# Designing a minibinder against Enterococcus phage tail assembly chaperone G

The target is phage tail assembly chaperone G from Enterococcus: MLKEENGELRLEITGKNNKPKIYIQRKVPLRKAIEYTDGVIALHEDAKKAGLPGTNERDLLDYQVRFIANLFDDDDVTAELLYENLDTNERKFIEDIIIYRVLGNLREESDQSEFPK

The starting design is a helical minibinder of 93 residues: SERKLAFALDVYSEIEELAKGYPKIREKVRRVREFLEKNPEAFARNAFDFIFYAQRLVYRLRRLAGGDPNAAQSLNGALYDIARLSKMVDESQ

Computed backbone of the complex, before any changes:
Amino acid sequence: MLKEENGELRLEITGKNNKPKIYIQRKVPLRKAIEYTDGVIALHEDAKKAGLPGTNERDLLDYQVRFIANLFDDDDVTAELLYENLDTNERKFIEDIIIYRVLGNLREESDQSEFPK
Amino acid sequence: SERKLAFALDVYSEIEELAKGYPKIREKVRRVREFLEKNPEAFARNAFDFIFYAQRLVYRLRRLAGGDPNAAQSLNGALYDIARLSKMVDESQ
């Protein structure tokens, strides 16, 4: 289970011998937003060179999952660990971590909010 | 440079076209594009507010597209263009 509590990103999984293991990521340095942006541009460049409008969903998801795993500063947290321990309904949460935690976007409380004030 | 504003307008126009099947979101995109056209200095002042809003709308469109691989791939093209705009804004600081 991957969740955000009190500003921390927490990964809670069943570890060896059925014991729970918790990984915590506390702070995302500003450099990570730059790294994600550079990496996602490079990812889409190959698709653009092939005449496609963008990369496919599988490649984008894989990049996002790998990036999130690397946030944890723990060699045990890999993309494979996330793929094996996250439910398919957690895909939205993967995207939310990128948007709001890595890139610093603000969460909206309502769809009815107008952008220009 | 005025090139950043022109690219931001191009990004919003691209999202507006991609949102043609989702009138509520398309209206939100159109409203921001028209605001930027009428208030060109707003982008220079608050560039990341417009970039972040575009990101949220494209991700919402991707979720509404329901796994259609062609629609998702086109929407990922918009994410690429947003990332390029973000990089242009960062490099100008």

The site combines acidic side chains with exposed nonpolar surface. The binder's fifth helix lies along target residues D38, I41, H44 and E45 and reaches the loop from P53 to T55. Its fourth helix faces target E57, E95, D96 and I99, along with the loop at G104 and N105. Near the target's C terminus, F115 rests against the binder's second and fourth helices.

All structures and binding outcomes described here are predicted by computation, and none has been measured. Each variant is made from the best design so far, called the working design, and is ranked against it.

## 1. D90L

What happens when D90L replaces an acid in the binder's fifth helix with a nonpolar side chain? The variant ranks worse, and the starting design stays.

Binder D90 has no steady contact with the target, and the variant cannot be placed reliably on the site. The contacts therefore leave this result unexplained.

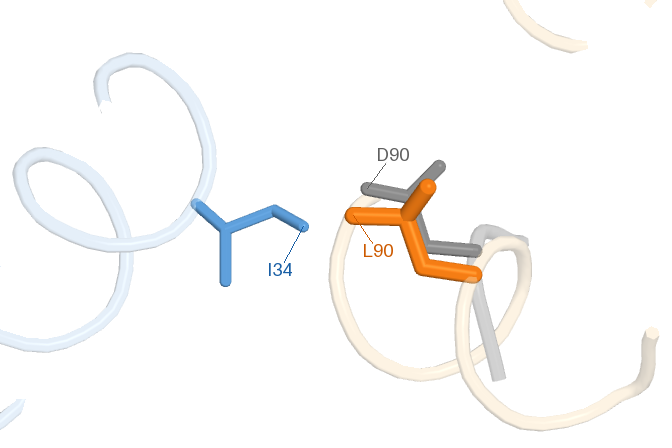
D90L is shown near target I34, with the old side chain in gray, the new one in orange and the target in blue. Only one of the repeated predictions is pictured each time, with dashes for its possible hydrogen bonds; the text goes by what most predictions agree on, which may be fewer bonds.

## 2. R60L+R62Y

How does the fourth helix respond to R60L+R62Y? This pair ranks far worse and is dropped.

In the working design, binder R60 forms a salt bridge, a close pairing of opposite charges, with target D111. Binder R62 does the same with target E57 and E95. The variant has no dependable binding geometry, plausibly because neither leucine nor tyrosine can balance those acids. The mutations come together, so their effects cannot be separated.

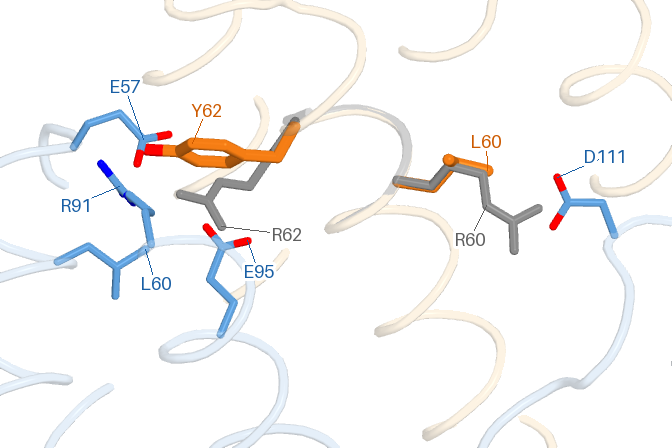
R60L+R62Y is overlaid on the earlier design's pose, with target E57, L60, R91, E95 and D111.

## 3. K24M+R62V

What if K24M+R62V puts nonpolar residues into the second and fourth helices? The result ranks far worse, and neither mutation is kept.

Binder K24 has no regular partner on the target, whereas R62 pairs with target E57 and E95. Valine has neither the length nor the charge for that job. The variant's placement is uncertain, but the loss of R62, shared with the previous variant, is the likelier cause.

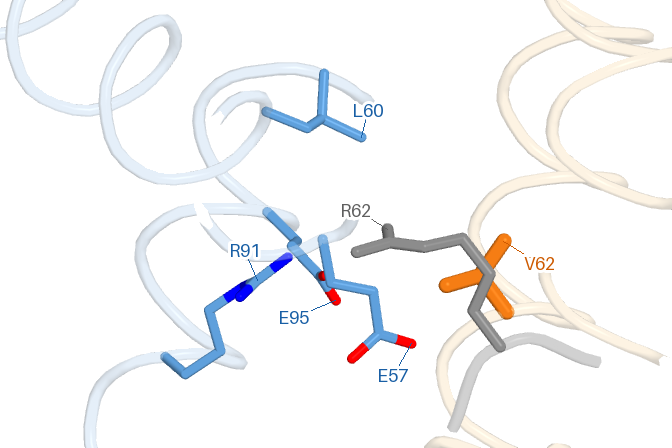
R62V appears with target E57, L60, R91 and E95.

## 4. L79E

How does the design fare with L79E, which adds a negative charge to the fifth helix? It ranks far worse, so leucine stays.

Binder L79 only grazes target L60, yet with glutamate there the prediction settles on no clear arrangement. A charge may be costly to shield from water beside that nonpolar residue, or it may disturb the binder's own packing. A light contact does not make a position free to change.

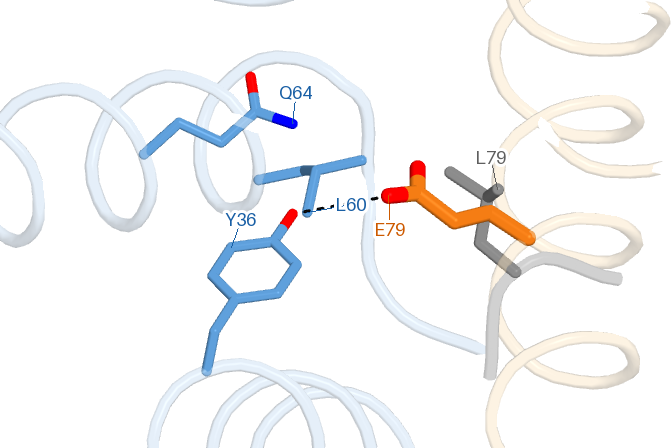
L79E is drawn with target Y36, L60 and Q64.

## 5. K24L+K87L

What comes of K24L+K87L, which turns lysines in the second and fifth helices into leucines? The variant ranks worse and is set aside.

Binder K24 makes no lasting contact, but K87 forms a salt bridge with target D38 and lies against I41. Leucine could supply nonpolar surface there but cannot pair with the acid. That loss is a reasonable explanation, although there are two mutations and no reliable model of the new complex.

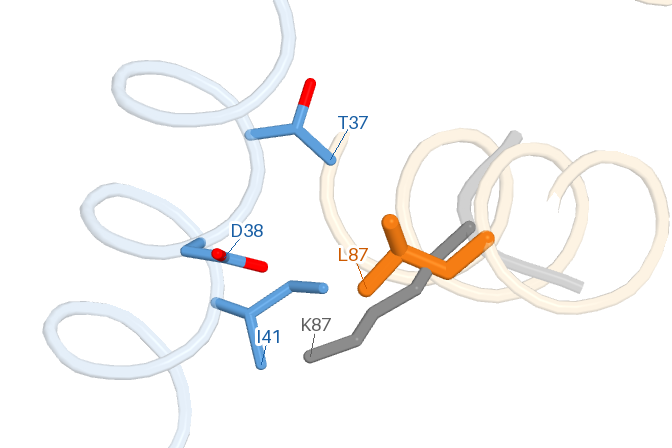
K87L is shown beside target T37, D38 and I41.

## 6. L9R+Y12F

Does L9R+Y12F, in the first helix, make a difference? The pair ranks better and becomes the working design.

Neither position touches the target steadily, before or after. Elsewhere, target E114 changes partners: it loses its salt bridge with binder R31, gains one with R45 and packs against F35. The mutations may act indirectly by shifting how the binder's helices sit together, but the contacts do not show how, or which mutation matters.

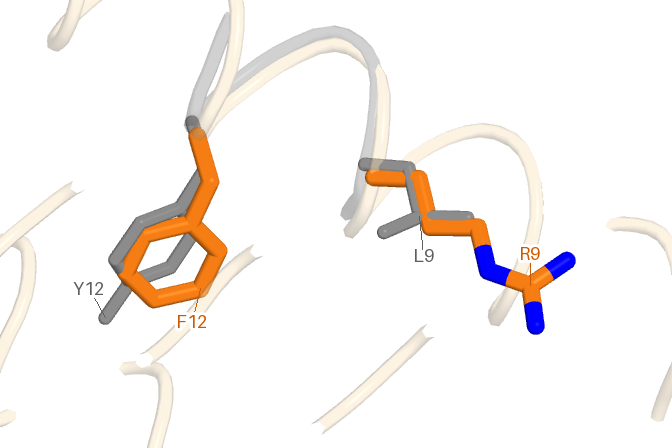
L9R+Y12F is shown with no target residue close enough to draw.

## 7. A72L

What does A72L do by enlarging a side chain in the fifth helix? It ranks better, and L72 is carried forward with R9 and F12.

Both alanine and leucine rest against target E57. Leucine probably covers more of the glutamate's carbon stem, since even a charged residue offers nonpolar surface. The other shifts are not obvious gains: binder D49 loses its packing with target F115, and binder R63 sits close to the like charge of target K92.

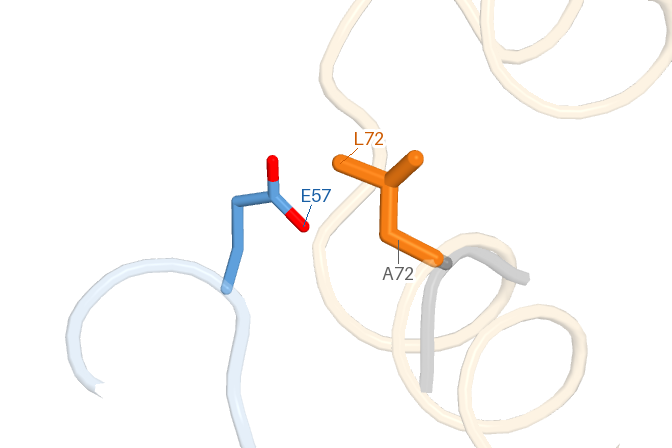
A72L appears next to target E57.

## 8. Q73A+K87R

Where does Q73A+K87R, also in the fifth helix, leave the design? It ranks about the same, and the working design stands.

Alanine at binder position 73 still touches target P53 but gives up glutamine's packing and backbone hydrogen bond with G54. Arginine at 87 preserves lysine's contacts with target D38 and I41. Either both mutations matter little, or their effects offset each other.

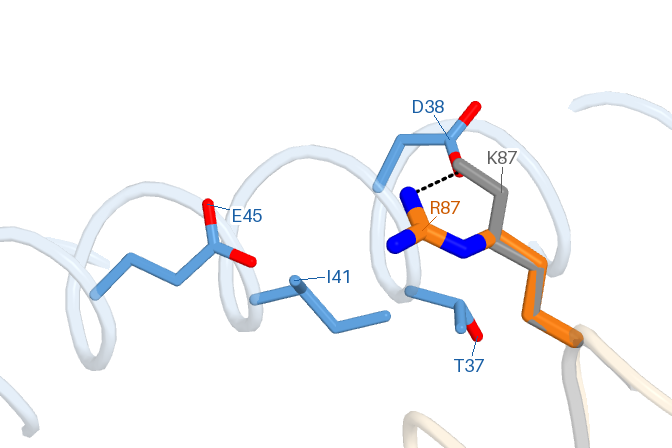
K87R is drawn with target T37, D38, I41 and E45.

## 9. F52Y+R62Y

What follows when F52Y+R62Y brings two tyrosines into the fourth helix? The variant ranks far worse and is discarded.

Binder F52 lies against target G104 and N105, and its backbone hydrogen bonds to N105. Binder R62 pairs with target E57 and E95, despite the positive charge of target R91 nearby. The variant has no trustworthy placement. A third large setback involving R62 suggests that its charge matters, though F52Y may contribute.

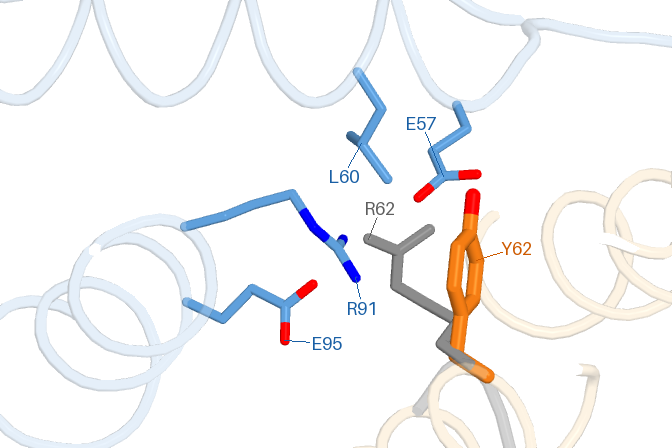
R62Y is shown among target E57, L60, R91 and E95.

## 10. Y59R

How does Y59R, an exchange of aromatic ring for positive charge in the fourth helix, turn out? It ranks worse, so tyrosine remains.

Binder Y59 packs against target E95 and I99. Arginine keeps the I99 contact, forms a salt bridge with target D96, and both touches and hydrogen bonds to Y100. Binder F50 also reaches target P116. However, binder R63 loses its salt bridge to target E95, and binder R56 its packing against target N105. The ring's broad surface and the neighbors' original arrangement seem to be worth more than the new contacts.

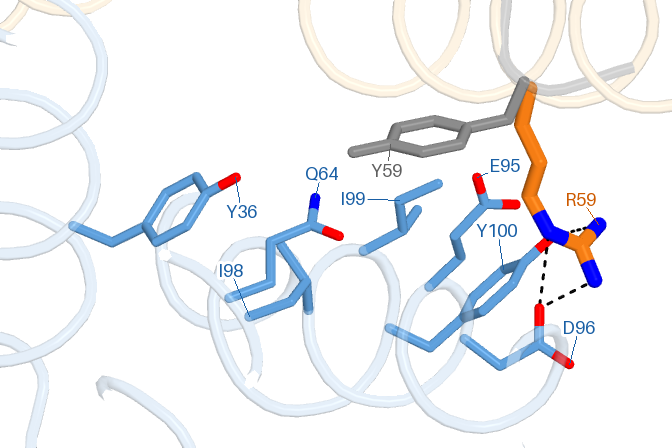
Y59R appears with target residues including E95, D96, I99 and Y100.

## 11. F50Y

What is the effect of F50Y, which adds a hydroxyl to a ring in the fourth helix? The ranking is essentially unchanged, and F50 stays.

Tyrosine keeps the contact with target F115, extends to P116 and hydrogen bonds to its backbone. Binder F35 moves from target P116 to K117, while binder N46 meets target P116 and binder R31 pairs with target E114. This end of the target may be flexible and exposed enough that new bonds merely replace bonds to water.

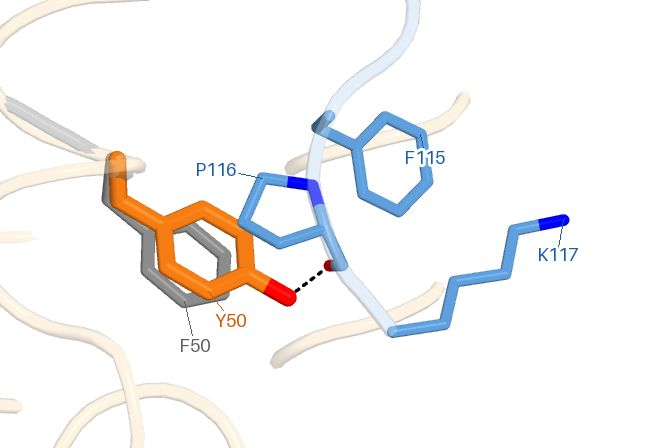
F50Y is drawn beside target F115, P116 and K117.

## 12. F35M+Y53R

What happens when F35M+Y53R replaces aromatic residues in the second and fourth helices? The variant ranks about level with the working design and is not adopted.

Both new side chains still touch target F115, but binder position 35 loses target P116 and position 53 loses K117. Some contacts with target N105 disappear, while binder Y59 and Q73 gain hydrogen bonds to target Q64 and the T55 backbone, respectively. Long, flexible side chains can apparently stand in for these rings.

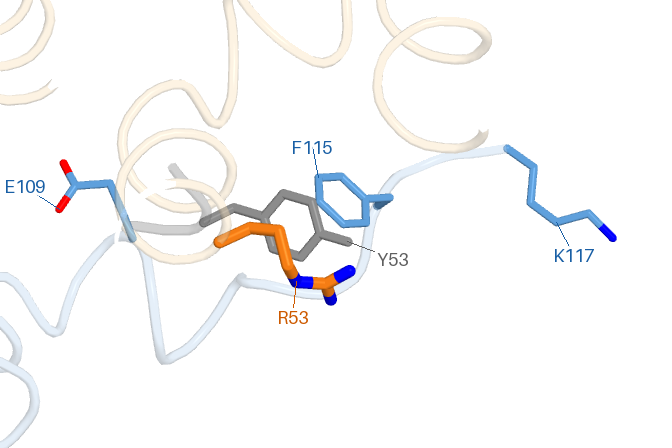
Y53R is shown with target E109, F115 and K117.

## 13. S86T+D90L

How does S86T+D90L, near the end of the fifth helix, compare? It ranks better, and both mutations join the working design.

Binder S86 has no steady target contact, whereas threonine, with its extra methyl group, packs against target T37. Position 90 only brushes target I34 with either side chain, and binder Q73 gains a hydrogen bond to the target's T55 backbone. D90L alone ranks worse in the starting design, which makes T86 an appealing explanation. Still, the background has changed, and S86T is never tested alone.

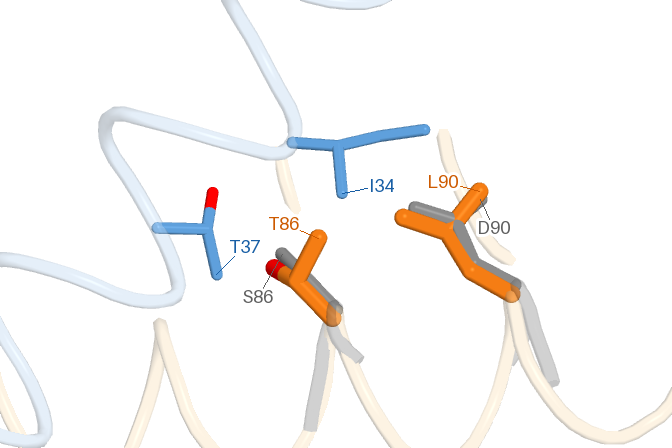
S86T+D90L appears with target I34 and T37.

## 14. K87R

What does K87R do on its own in the fifth helix? The ranking hardly moves, so lysine is retained.

Arginine maintains the salt bridge with target D38, while its packing shifts from target I41 to D38. Either positive side chain seems able to serve this acid.

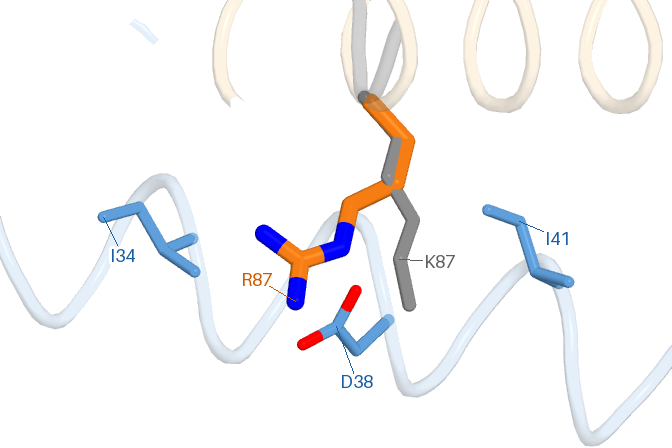
K87R is drawn near target I34, D38 and I41.

## 15. F50Y+K87R

What results from combining fourth- and fifth-helix mutations as F50Y+K87R? Together they rank about the same as the working design, which stays.

Binder Y50 adds packing and a backbone hydrogen bond with target P116, and binder R87 holds on to target D38. Target E114 gains binder R31 but loses R45 and N46. The target's tail seems to trade partners with no net benefit.

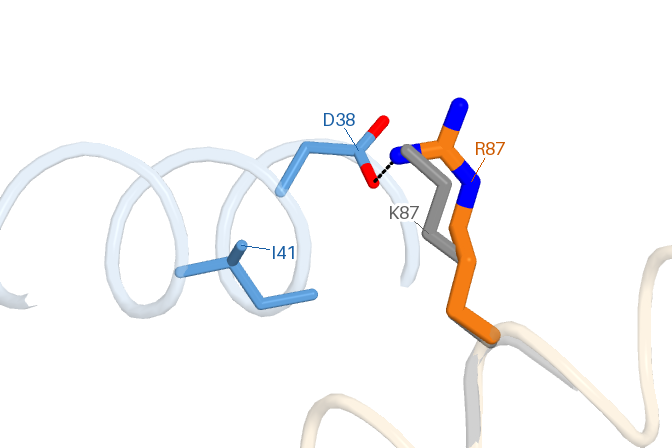
K87R is shown alongside target D38 and I41.

## 16. F50Y

And how does F50Y fare alone, now that the binder carries T86 and L90? It again ranks about even and is left out.

The tyrosine touches target F115 and P116 and bonds to the P116 backbone. Target E114 once more exchanges binder R45 and N46 for R31, while binder F35 and R45 reach target K117. A hydrogen bond can recur in several models without improving predicted binding.

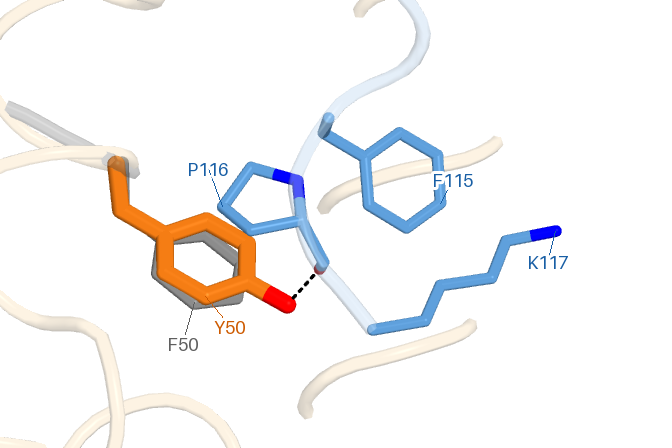
F50Y appears with target F115, P116 and K117.

## 17. F52I+L90E

What if F52I+L90E puts a branched side chain in the fourth helix and an acid in the fifth? The variant ranks far worse, and neither mutation is carried forward.

Binder I52 still touches target N105 but lacks the G104 packing and backbone hydrogen bond seen with phenylalanine. Binder E90, like leucine, only skims target I34, and contacts along the target's tail reshuffle. A flat ring probably fits best against the backbone that glycine leaves exposed, although the added charge may share the blame.

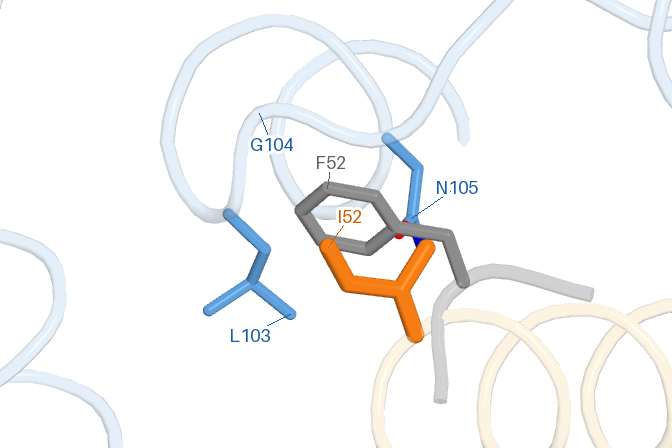
F52I is drawn with target L103, G104 and N105.

## 18. K24E+K87R

Does K24E+K87R, which reverses a charge in the second helix and conserves one in the fifth, shift the ranking? There is no appreciable change, and the working design holds.

Binder position 24 has no steady target contact with either charge. Binder R87 pairs with target D38 and packs against D38 and I41. This tolerance suggests that the earlier setbacks involving K24 owe more to the accompanying R62V and K87L.

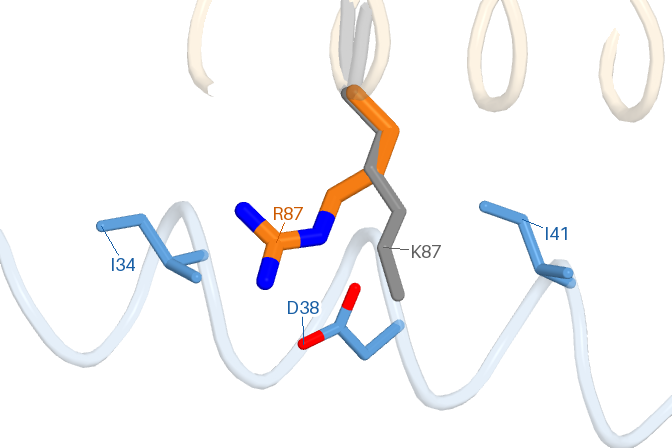
K87R is shown with target I34, D38 and I41.

## 19. G77M

What happens when G77M gives a glycine in the fifth helix a long side chain? The variant ranks worse, so glycine stays.

Binder G77 lightly touches target H44, and methionine adds only glancing contacts with P53 and G54. Next door, binder N76 trades its hydrogen bond to the target's T55 backbone for one to E57. The bulk may nudge the target loop aside without packing well enough to compensate.

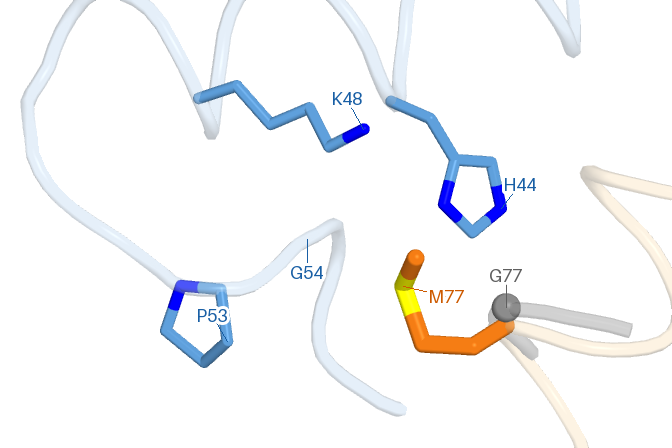
G77M appears among target H44, K48, P53 and G54.

## The final design

The best design is variant 13, which carries L9R+Y12F+A72L+S86T+D90L. It ranks far better than the start, and its interface is predicted with confidence.

Its sequence is: SERKLAFARDVFSEIEELAKGYPKIREKVRRVREFLEKNPEAFARNAFDFIFYAQRLVYRLRRLAGGDPNALQSLNGALYDIARLTKMVLESQ

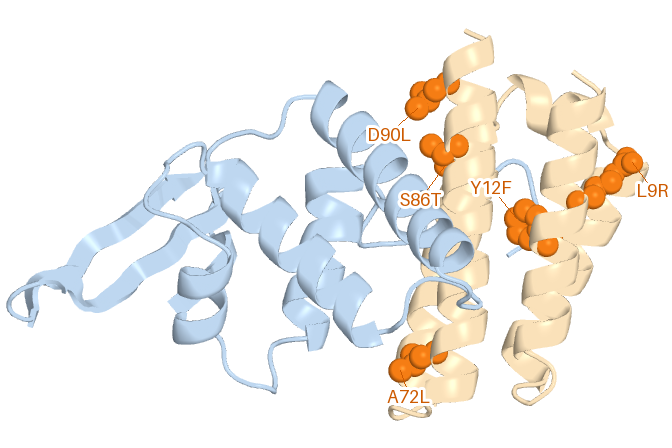
The whole final complex is shown with the target in pale blue, the binder in pale orange and the side chains that differ from the start as orange spheres.

## What this target wants from a binder

The predictions favor an interface carried by the binder's fourth and fifth helices, with positive charges placed at particular acids. Binder R62 meets target E57 and E95, and every variant lacking it ranks far worse, though each includes a second mutation. Binder R63 pairs with target E95 and D96, and either lysine or arginine at 87 suits target D38.

They also favor aromatic rings at binder position 59, against target E95 and I99, and probably at 52, against target G104 and N105. Leucine is preferred to alanine at 72, beside target E57. Threonine at 86 reaches target T37 and is favored together with L90, while binder R9 and F12 help as a pair for unclear reasons. Binder Y80, A83 and R84 cover target I41, but no variant tests them.

The predictions argue against an acid at binder position 79, a bulky residue at 77, arginine at 59, and probably the loss of positive charge at 62 or 87. Extra contacts with the target's tail from E114 to K117 do not reliably improve computed binding, so the safer course is to preserve the charge pairs and close packing in the main part of the site.